The binder covers a face of phosphohistidine phosphatase built largely from loops. At its centre is a pocket lined with histidines and arginines, and around it runs a rim that mixes prolines, leucines and aromatic rings with charged side chains.

The target sequence is: MARTRRLTLIRHAKAEDPRSAEDHERALTQNGAADARALGHWLKAQGISPSEVFCSTSVRTRETWAGIVEASGIGGLVENDRRIYLAHPQTLIEVLREASEHTSDLVLVGHSPGVPLLAGLLADGQGDEAALSALEDGFPTCTAAVLAVEVDWADTAPGTARLTALHTARS

The starting design, an 85-residue minibinder with three helices, is: QNRVTEEEVRNMVERLLEIYERLREANPDLSEEEILDKHLPAAYDAIEFYLDRRFGDPMPMSEALEAHIFLVRVIEEALRRIRAQ

Structure prediction before any mutation:
């Protein structure tokens, strides 16, 4: 019987608006940081405990994961990967394929629209009907998509997962 | 149809080019490659902010592919124009 793996895809929490054409990195707003902590509590309540975390290199994604860790104590080896930053869904699939074969619980922290597109591609209409419907409506900041991955990470491809939950954290 | 127009792509590309030129002026000792690799990506934040306003916040899945096409077109064209200098 093939081992089912868990993937959690997170869009970063609310970040500050760009202030000028010279803005380099947007940090989380106060409300965004609170939402990240709320997401941490939710992830813990679901029993999500990644051994690997792939995080985009932006300030807003790194601060989102830091807030999750602070609130929940959820750990894992964090790899900050610039390929995730505003990435094409196919690039994100390539990143997922690099997860250790021993990882059964994986988190990726990224951006819109790549993260929701990835969730949709991997699930391909498979999963919880309410979660699939909610995915069609949008993927707000600080939203987590939880997927059951039906293959080894190296074989991740469109249609190889099922969407089991979709949660938007607000404090 | 909520399709991306050529004008929208052109406008965002020009914004990235302006940011690149300011980065060059502020960092006269950095190479083009270093600016493109380590400094210009922070300006891609403006693209994500624009996408949220242009395609919805939250963006419905029906708009996500078009938003992604816009993102790719803008970044690829900006890099092409910078490297052609």
């Amino acid at each position: 019987m093939a081992r089912t793996r868990r993937l959690t895809l997170i869009r970063h929490a609310k970040a500050e608006d760009p202030r000028s054409a010279e803005d380099h990195e947007r940090a989380l707003t106060q409300n965004g940081a609170a939402d990240a902590r709320a997401l941490g509590h939710w992830l813990k309540a679901q029993g999500i405990s990644p051994s690997e975390v792939f995080c985009s290199t932006s300030v807003r994604t790194r601060e989102t994961w830091a807030g999750i860790v602070e609130a929940s104590g959820i750990g894992g080896l964090v790899e900050n990967d610039r390929r995730i930053y505003l990435a094409h869904p196919q690039t994100l699939i390539e990143v997922l394929r690099e997860a250790s074969e021993h990882t059964s619980d994986l988190v990726l922290v990224g951006h819109s629209p790549g993260v929701p597109l990835l969730a949709g591609l991997l699930a391909d209409g498979q999963g919880d009907e309410a979660a699939l419907s909610a995915l069609e409506d949008g993927f707000p900041t600080c939203t987590a998509a939880v997927l059951a991955v039906e293959v080894d990470w190296a074989d991740t491809a469109p249609g190889t997962a099922r969407l089991t939950a979709l949660h938007t954290a607000r404090s | 149809q909520n399709r991306v127009t050529e004008e929208e792509v052109r406008n965002m590309v020009e914004r990235l080019l302006e940011i690149y030129e300011r980065l060059r002026e502020a960092n006269p000792d950095l190479s083009e490659e270093e600016i493109l690799d380590k400094h210009l990506p922070a300006a891609y934040d403006a693209i994500e902010f624009y996408l949220d306003r242009r395609f919805g916040d939250p963006m419905p899945m029906s708009e996500a592919l078009e938003a992604h096409i816009f993102l790719v077109r803008v970044i690829e064209e900006a890099l092409r124009r910078i490297r052609a200098q």

Every structure and effect described here comes from computational prediction, and none has been confirmed by experiment. Each mutant is made from, and compared with, the best design so far, which I call the template.

Predicted binding by the E48→H mutant falls far behind that of the template. The binder's E48 reaches from helix 2 into the pocket, where it forms salt bridges with the target's R11, R26 and R60 and hydrogen bonds with its H12 and H111. Histidine is bulkier and has no negative charge to offer those arginines, which is the likely problem. The mutant cannot be placed reliably on the target, so there are no new contacts to read, and E48 stays.

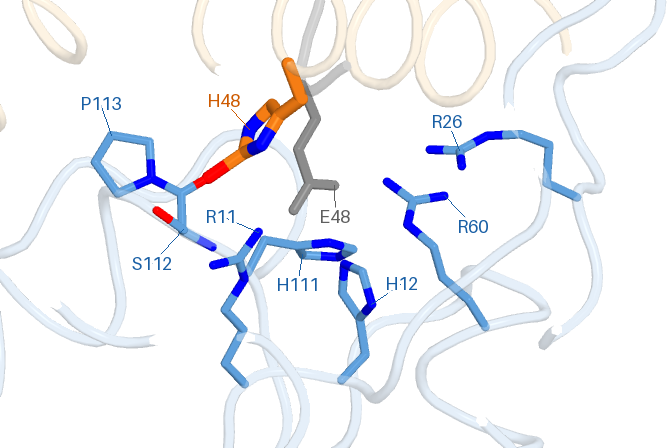
E48→H is shown with the old side chain in gray, the new one in orange, and target residues including R11, H12, R26, R60 and H111 in blue. Each close-up shows one of several predicted models, with close polar atoms joined by dashes; only those that persist from model to model count as bonds in the text.

M61→K is predicted to destabilize the complex severely. In the template, this helix 3 methionine lies against the target's P116, L117, L135 and E136, and its backbone hydrogen bonds to that of E136. With lysine, no dependable binding arrangement emerges. The two side chains have similar reach, so I suspect the cost lies in bringing a charged tip onto a mostly nonpolar patch.

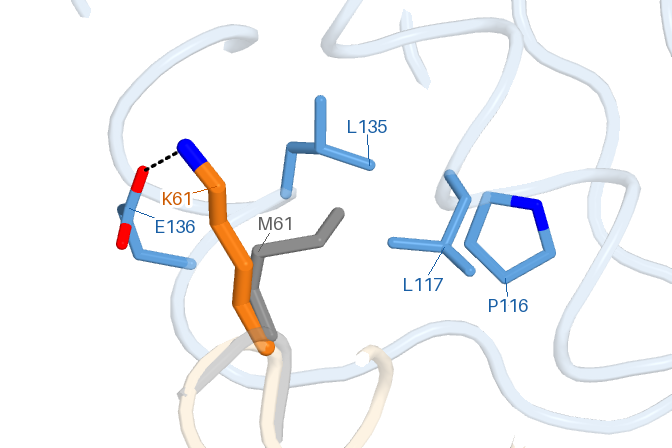
M61→K is shown beside the target's P116, L117, L135 and E136.

A64→Y is a computed step back from the template. The alanine, a turn further along helix 3, rests on the target's L117. Tyrosine instead meets the target's P113 and P116 and hydrogen bonds to the backbone of its F139. Contacts shift elsewhere too: the binder's Y44 and L51 gain some, while helix 1 loses its packing against the target's A21 and E22. The ring may be nudging the whole binder out of its seat, at a cost the added contacts do not repay.

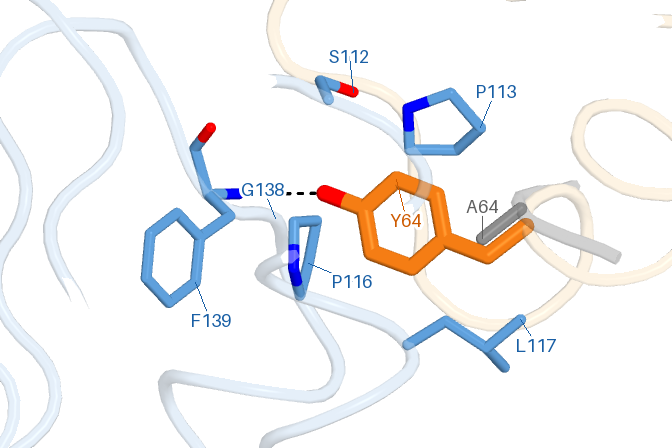
A64→Y is shown among target residues including P113, P116, L117 and F139.

M59→L is strongly unfavorable for modelled binding. The methionine sits in the loop between helices 2 and 3 and only grazes the target's S112, P113 and D137 to F139. Leucine settles against P113, as does the binder's H68, while the binder's R22 loses its packing on the target's E22. These modest changes do not explain so large a drop.

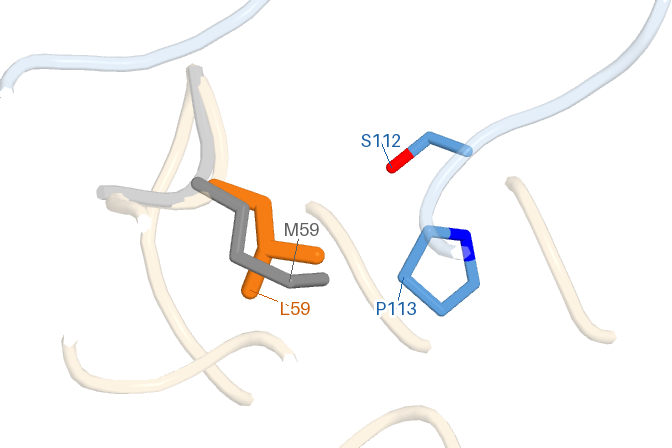
M59→L is shown next to the target's S112 and P113.

For D45→W, the predicted verdict is detrimental. This helix 2 aspartate forms salt bridges with the target's R26 and R60, and hydrogen bonds to its Y85 and the backbone of R26. Tryptophan trades that network for packing against the target's A15 and R60 and a hydrogen bond to its E16 backbone. There is room for the ring in the model, but it seems a poor substitute for a carboxylate beside the arginines.

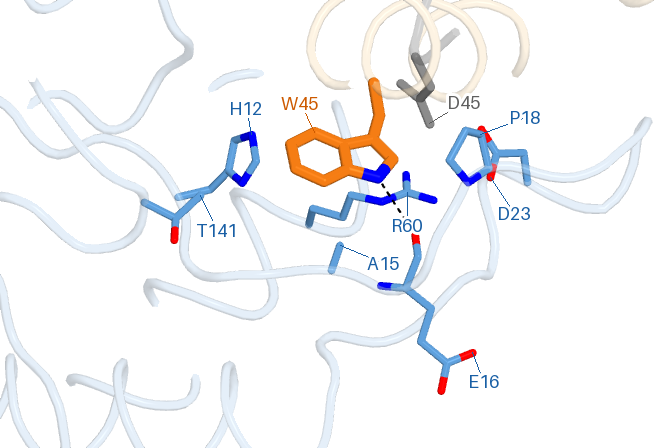
D45→W is shown with target residues including H12, A15, E16 and R60.

H68→S is expected to leave the binder about as able to bind as before. The histidine, on helix 3, lies against the target's H88, P89 and L117, whereas the shorter serine scarcely reaches them. The ring's packing apparently contributes little, a reminder that a residue can sit in an interface without carrying it. The template keeps H68.

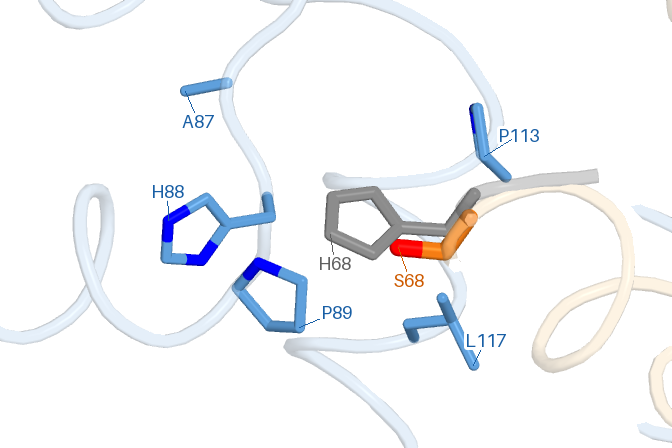
H68→S is shown facing the target's A87, H88, P89, P113 and L117.

Computed binding by the E48→R mutant trails the template's by a wide margin. The mutation removes the carboxylate that pairs with the target's R11, R26 and R60 and substitutes a longer, positive side chain. The resulting complex is too uncertain to inspect, but repulsion and crowding are both plausible. Taken with the histidine mutant, this suggests that the pocket needs an acid here.

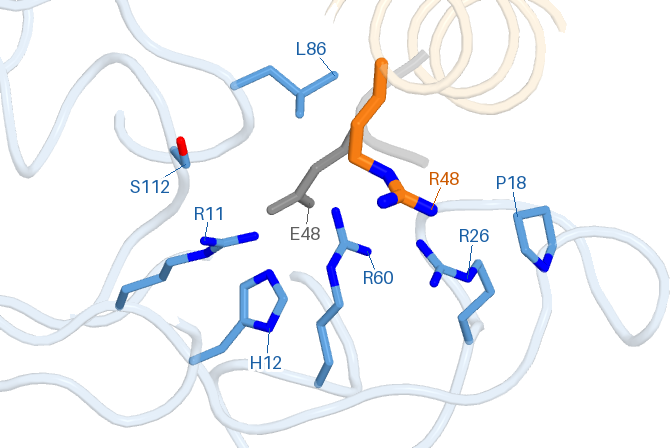
E48→R is shown with target residues including R11, H12, R26, R60 and L86.

A67→Y greatly destabilizes the modelled complex. The alanine on helix 3 just brushes the target's P113, which might look like a gap to fill, yet the tyrosine mutant finds no well-defined position on the target. My inference is that the space between helix and target is too shallow for an aromatic ring.

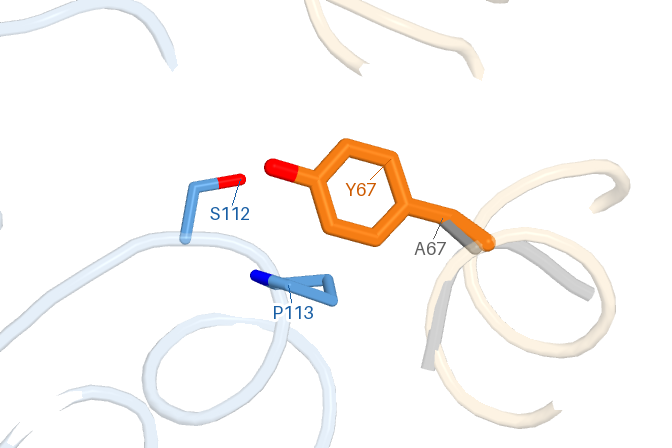
A67→Y is shown beside the target's S112 and P113.

Y44→M is a predicted improvement on the template. The tyrosine on helix 2 leans on the target's Y85 and L86, and methionine keeps the contact with Y85. Elsewhere, the binder's D57 gains a salt bridge to the target's R11, and its P41 picks up the target's E25 while losing a backbone hydrogen bond to Y85. Helix 1 gives up its contact with the target's A21 and its salt bridge to E22. A slimmer, flexible side chain may let the binder settle more comfortably over the pocket, though this mixed exchange does not establish the cause. The mutant becomes the template.

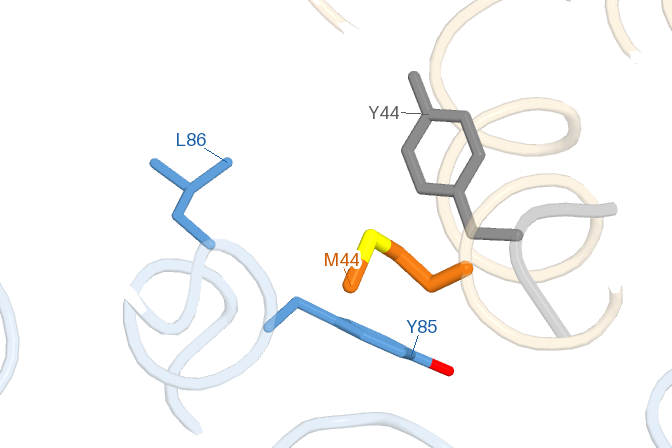
Y44→M is shown against the target's Y85 and L86.

P58→A is favorable for predicted binding. The proline, in the loop before helix 3, rests on the target's G138 and P140, while alanine instead makes a backbone-to-backbone hydrogen bond with the target's F139. Replacing proline frees an amide NH and relaxes the backbone, either of which could help the two loops pair. The binder's R22 also regains its salt bridge to the target's E22, and its P41 and D45 come against the target's H24. In exchange, P41 leaves the target's E25 and Y85, and the binder's E48 loses its salt bridge to the target's R11. The template now carries Y44→M/P58→A.

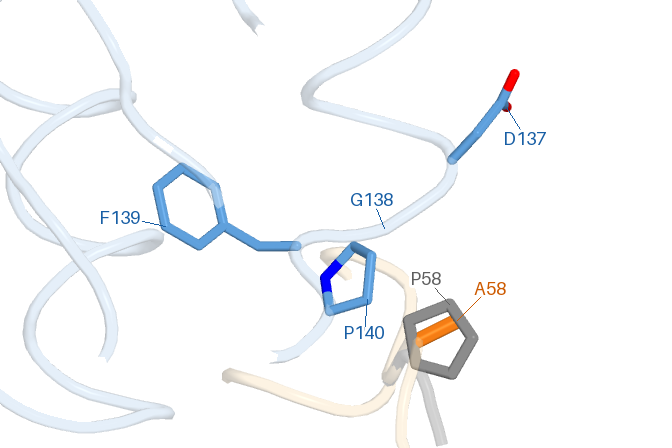
P58→A is shown alongside the target's D137, G138, F139 and P140.

For P41→M, the computed verdict is inconsequential. The proline on helix 2 touches the target's H24, and methionine keeps that contact while extending to the target's Y85. The extra packing brings no evident benefit, perhaps because ordering a flexible side chain on the rim costs about as much as it returns. P41 stays.

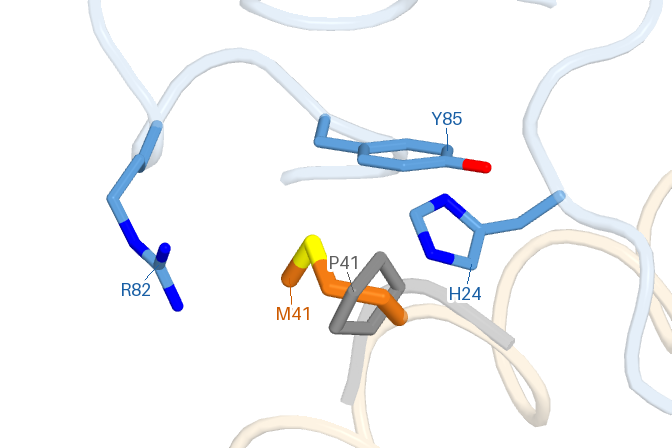
P41→M is shown with the target's H24, R82 and Y85.

R53→K is expected to leave the binder's hold on the target essentially as it is. This helix 2 arginine has no persistent partner on the target, and lysine comes only into glancing contact with the target's D17. Little change makes sense for a swap that preserves charge at the margin of the interface, and the mutation is not carried forward.

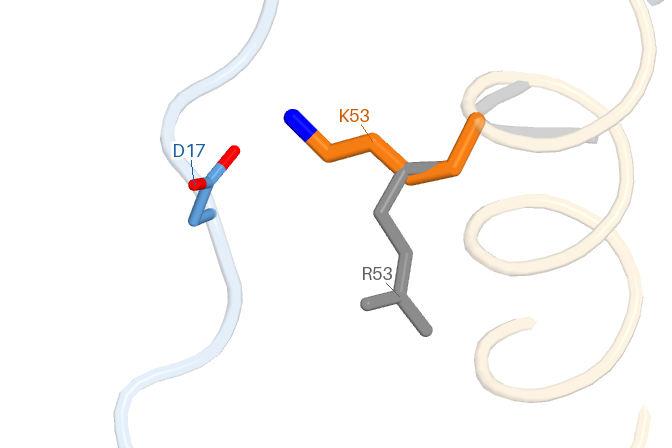
R53→K is shown near the target's D17.

With M59→L made on the present template, predicted binding resembles the template's own. The loop methionine again only skims the target's S112, P113, G138 and F139, while leucine makes a backbone hydrogen bond to the backbone of F139. The same mutation is very costly in the starting design, so its effect depends on context. The neighbouring A58 may let the loop accommodate a branched side chain, but the two templates also differ at position 44, and the comparison cannot separate those changes. M59 is retained.

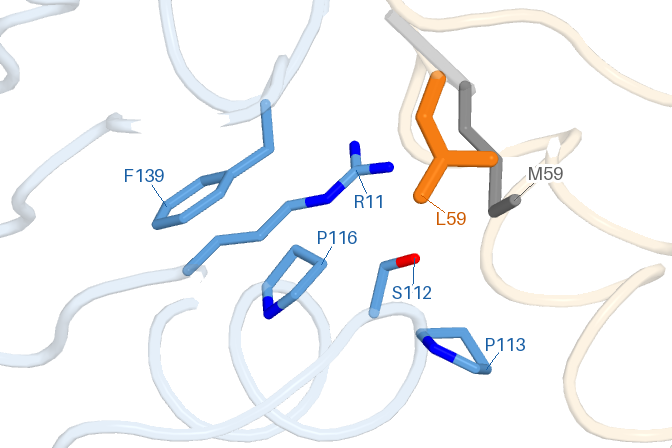
M59→L is shown with the target's R11, S112, P113, P116 and F139.

M59→E is computed to destabilize the complex sharply. In place of methionine's light contacts, glutamate makes a hydrogen bond to the target's S112, but the binder's D57 loses its salt bridge to the target's R11. The new charge may disturb the loop, or be partly buried without adequate compensation. A basic pocket nearby evidently does not make every position suitable for an acid.

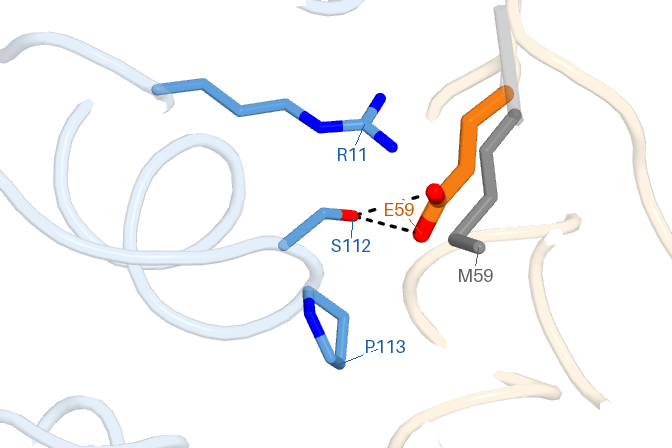
M59→E is shown beside the target's R11, S112 and P113.

A64→K is a large regression from the template in predicted binding. Alanine's methyl group fits against the target's L117, whereas the lysine mutant yields no trustworthy model of the complex. Since tyrosine also loses ground here, although on the starting design, limited room is the simplest shared explanation. A charge next to nonpolar surface probably adds to the penalty.

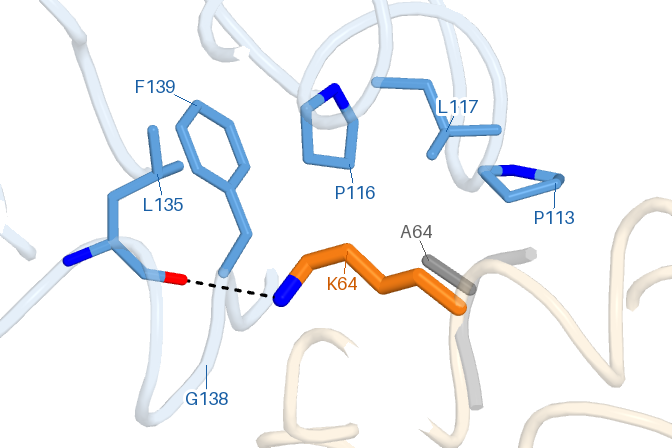
A64→K is shown among target residues including P113, P116, L117 and L135.

D37→K is neutral for modelled binding. The aspartate, early in helix 2, forms a salt bridge with the target's R82, and lysine puts a positive charge beside that same arginine. That even a charge reversal is tolerated suggests a peripheral pairing, screened by water and free to rearrange, quite unlike those of the binder's E48 in the pocket. The template keeps D37.

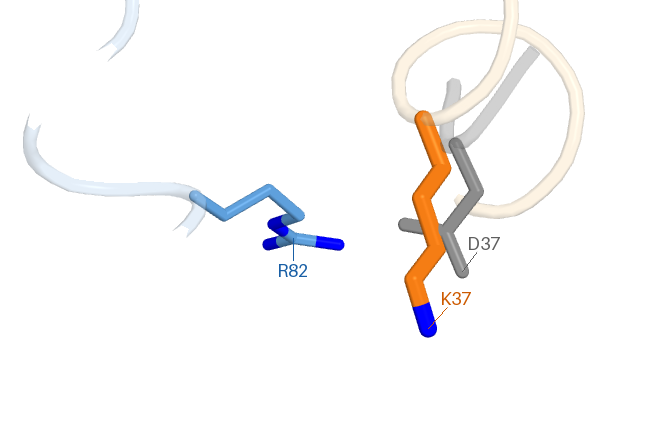
D37→K is shown next to the target's R82.

The best design overall is Y44→M/P58→A, which has a confidently modelled interface and is predicted to bind far better than the starting design.

Its sequence is: QNRVTEEEVRNMVERLLEIYERLREANPDLSEEEILDKHLPAAMDAIEFYLDRRFGDAMPMSEALEAHIFLVRVIEEALRRIRAQ

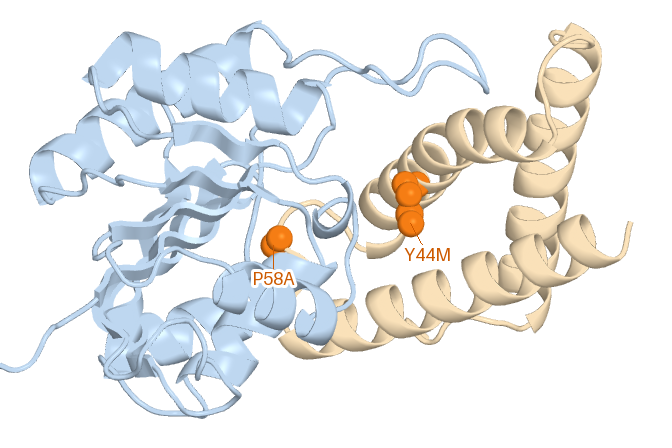
The whole final complex is shown with the target in pale blue, the binder in pale orange, and the side chains changed by Y44→M/P58→A as orange spheres.

What the predictions favor against this target is, first, acidic side chains directed into its basic pocket. The binder's E48 engages the target's H12, H111 and R60, and its D45 pairs with the target's R26 and R60. The binder's D52 and D57 extend that network to the target's R11, with D57 also reaching R170, although neither acid is tested by mutation. Beside the pocket, the models prefer methionine to tyrosine at binder position 44, against the target's Y85 and L86. They also prefer alanine to proline at 58, where the backbone can pair with the target's F139. On helix 3 they favor a nonpolar M61 against the target's L117 and L135, with small residues at 64 and 67.

The predictions argue against giving up the acids at binder positions 45 and 48, adding an acid at 59, placing lysine at 61 or 64, or putting bulky rings at 64 or 67. Positions 37, 41, 53 and 68 each tolerate the one substitution tried, with no predicted gain. Leucine at 59 is tolerated only alongside Y44→M/P58→A, so a computed verdict on a mutation is best read as belonging to the template it is made in.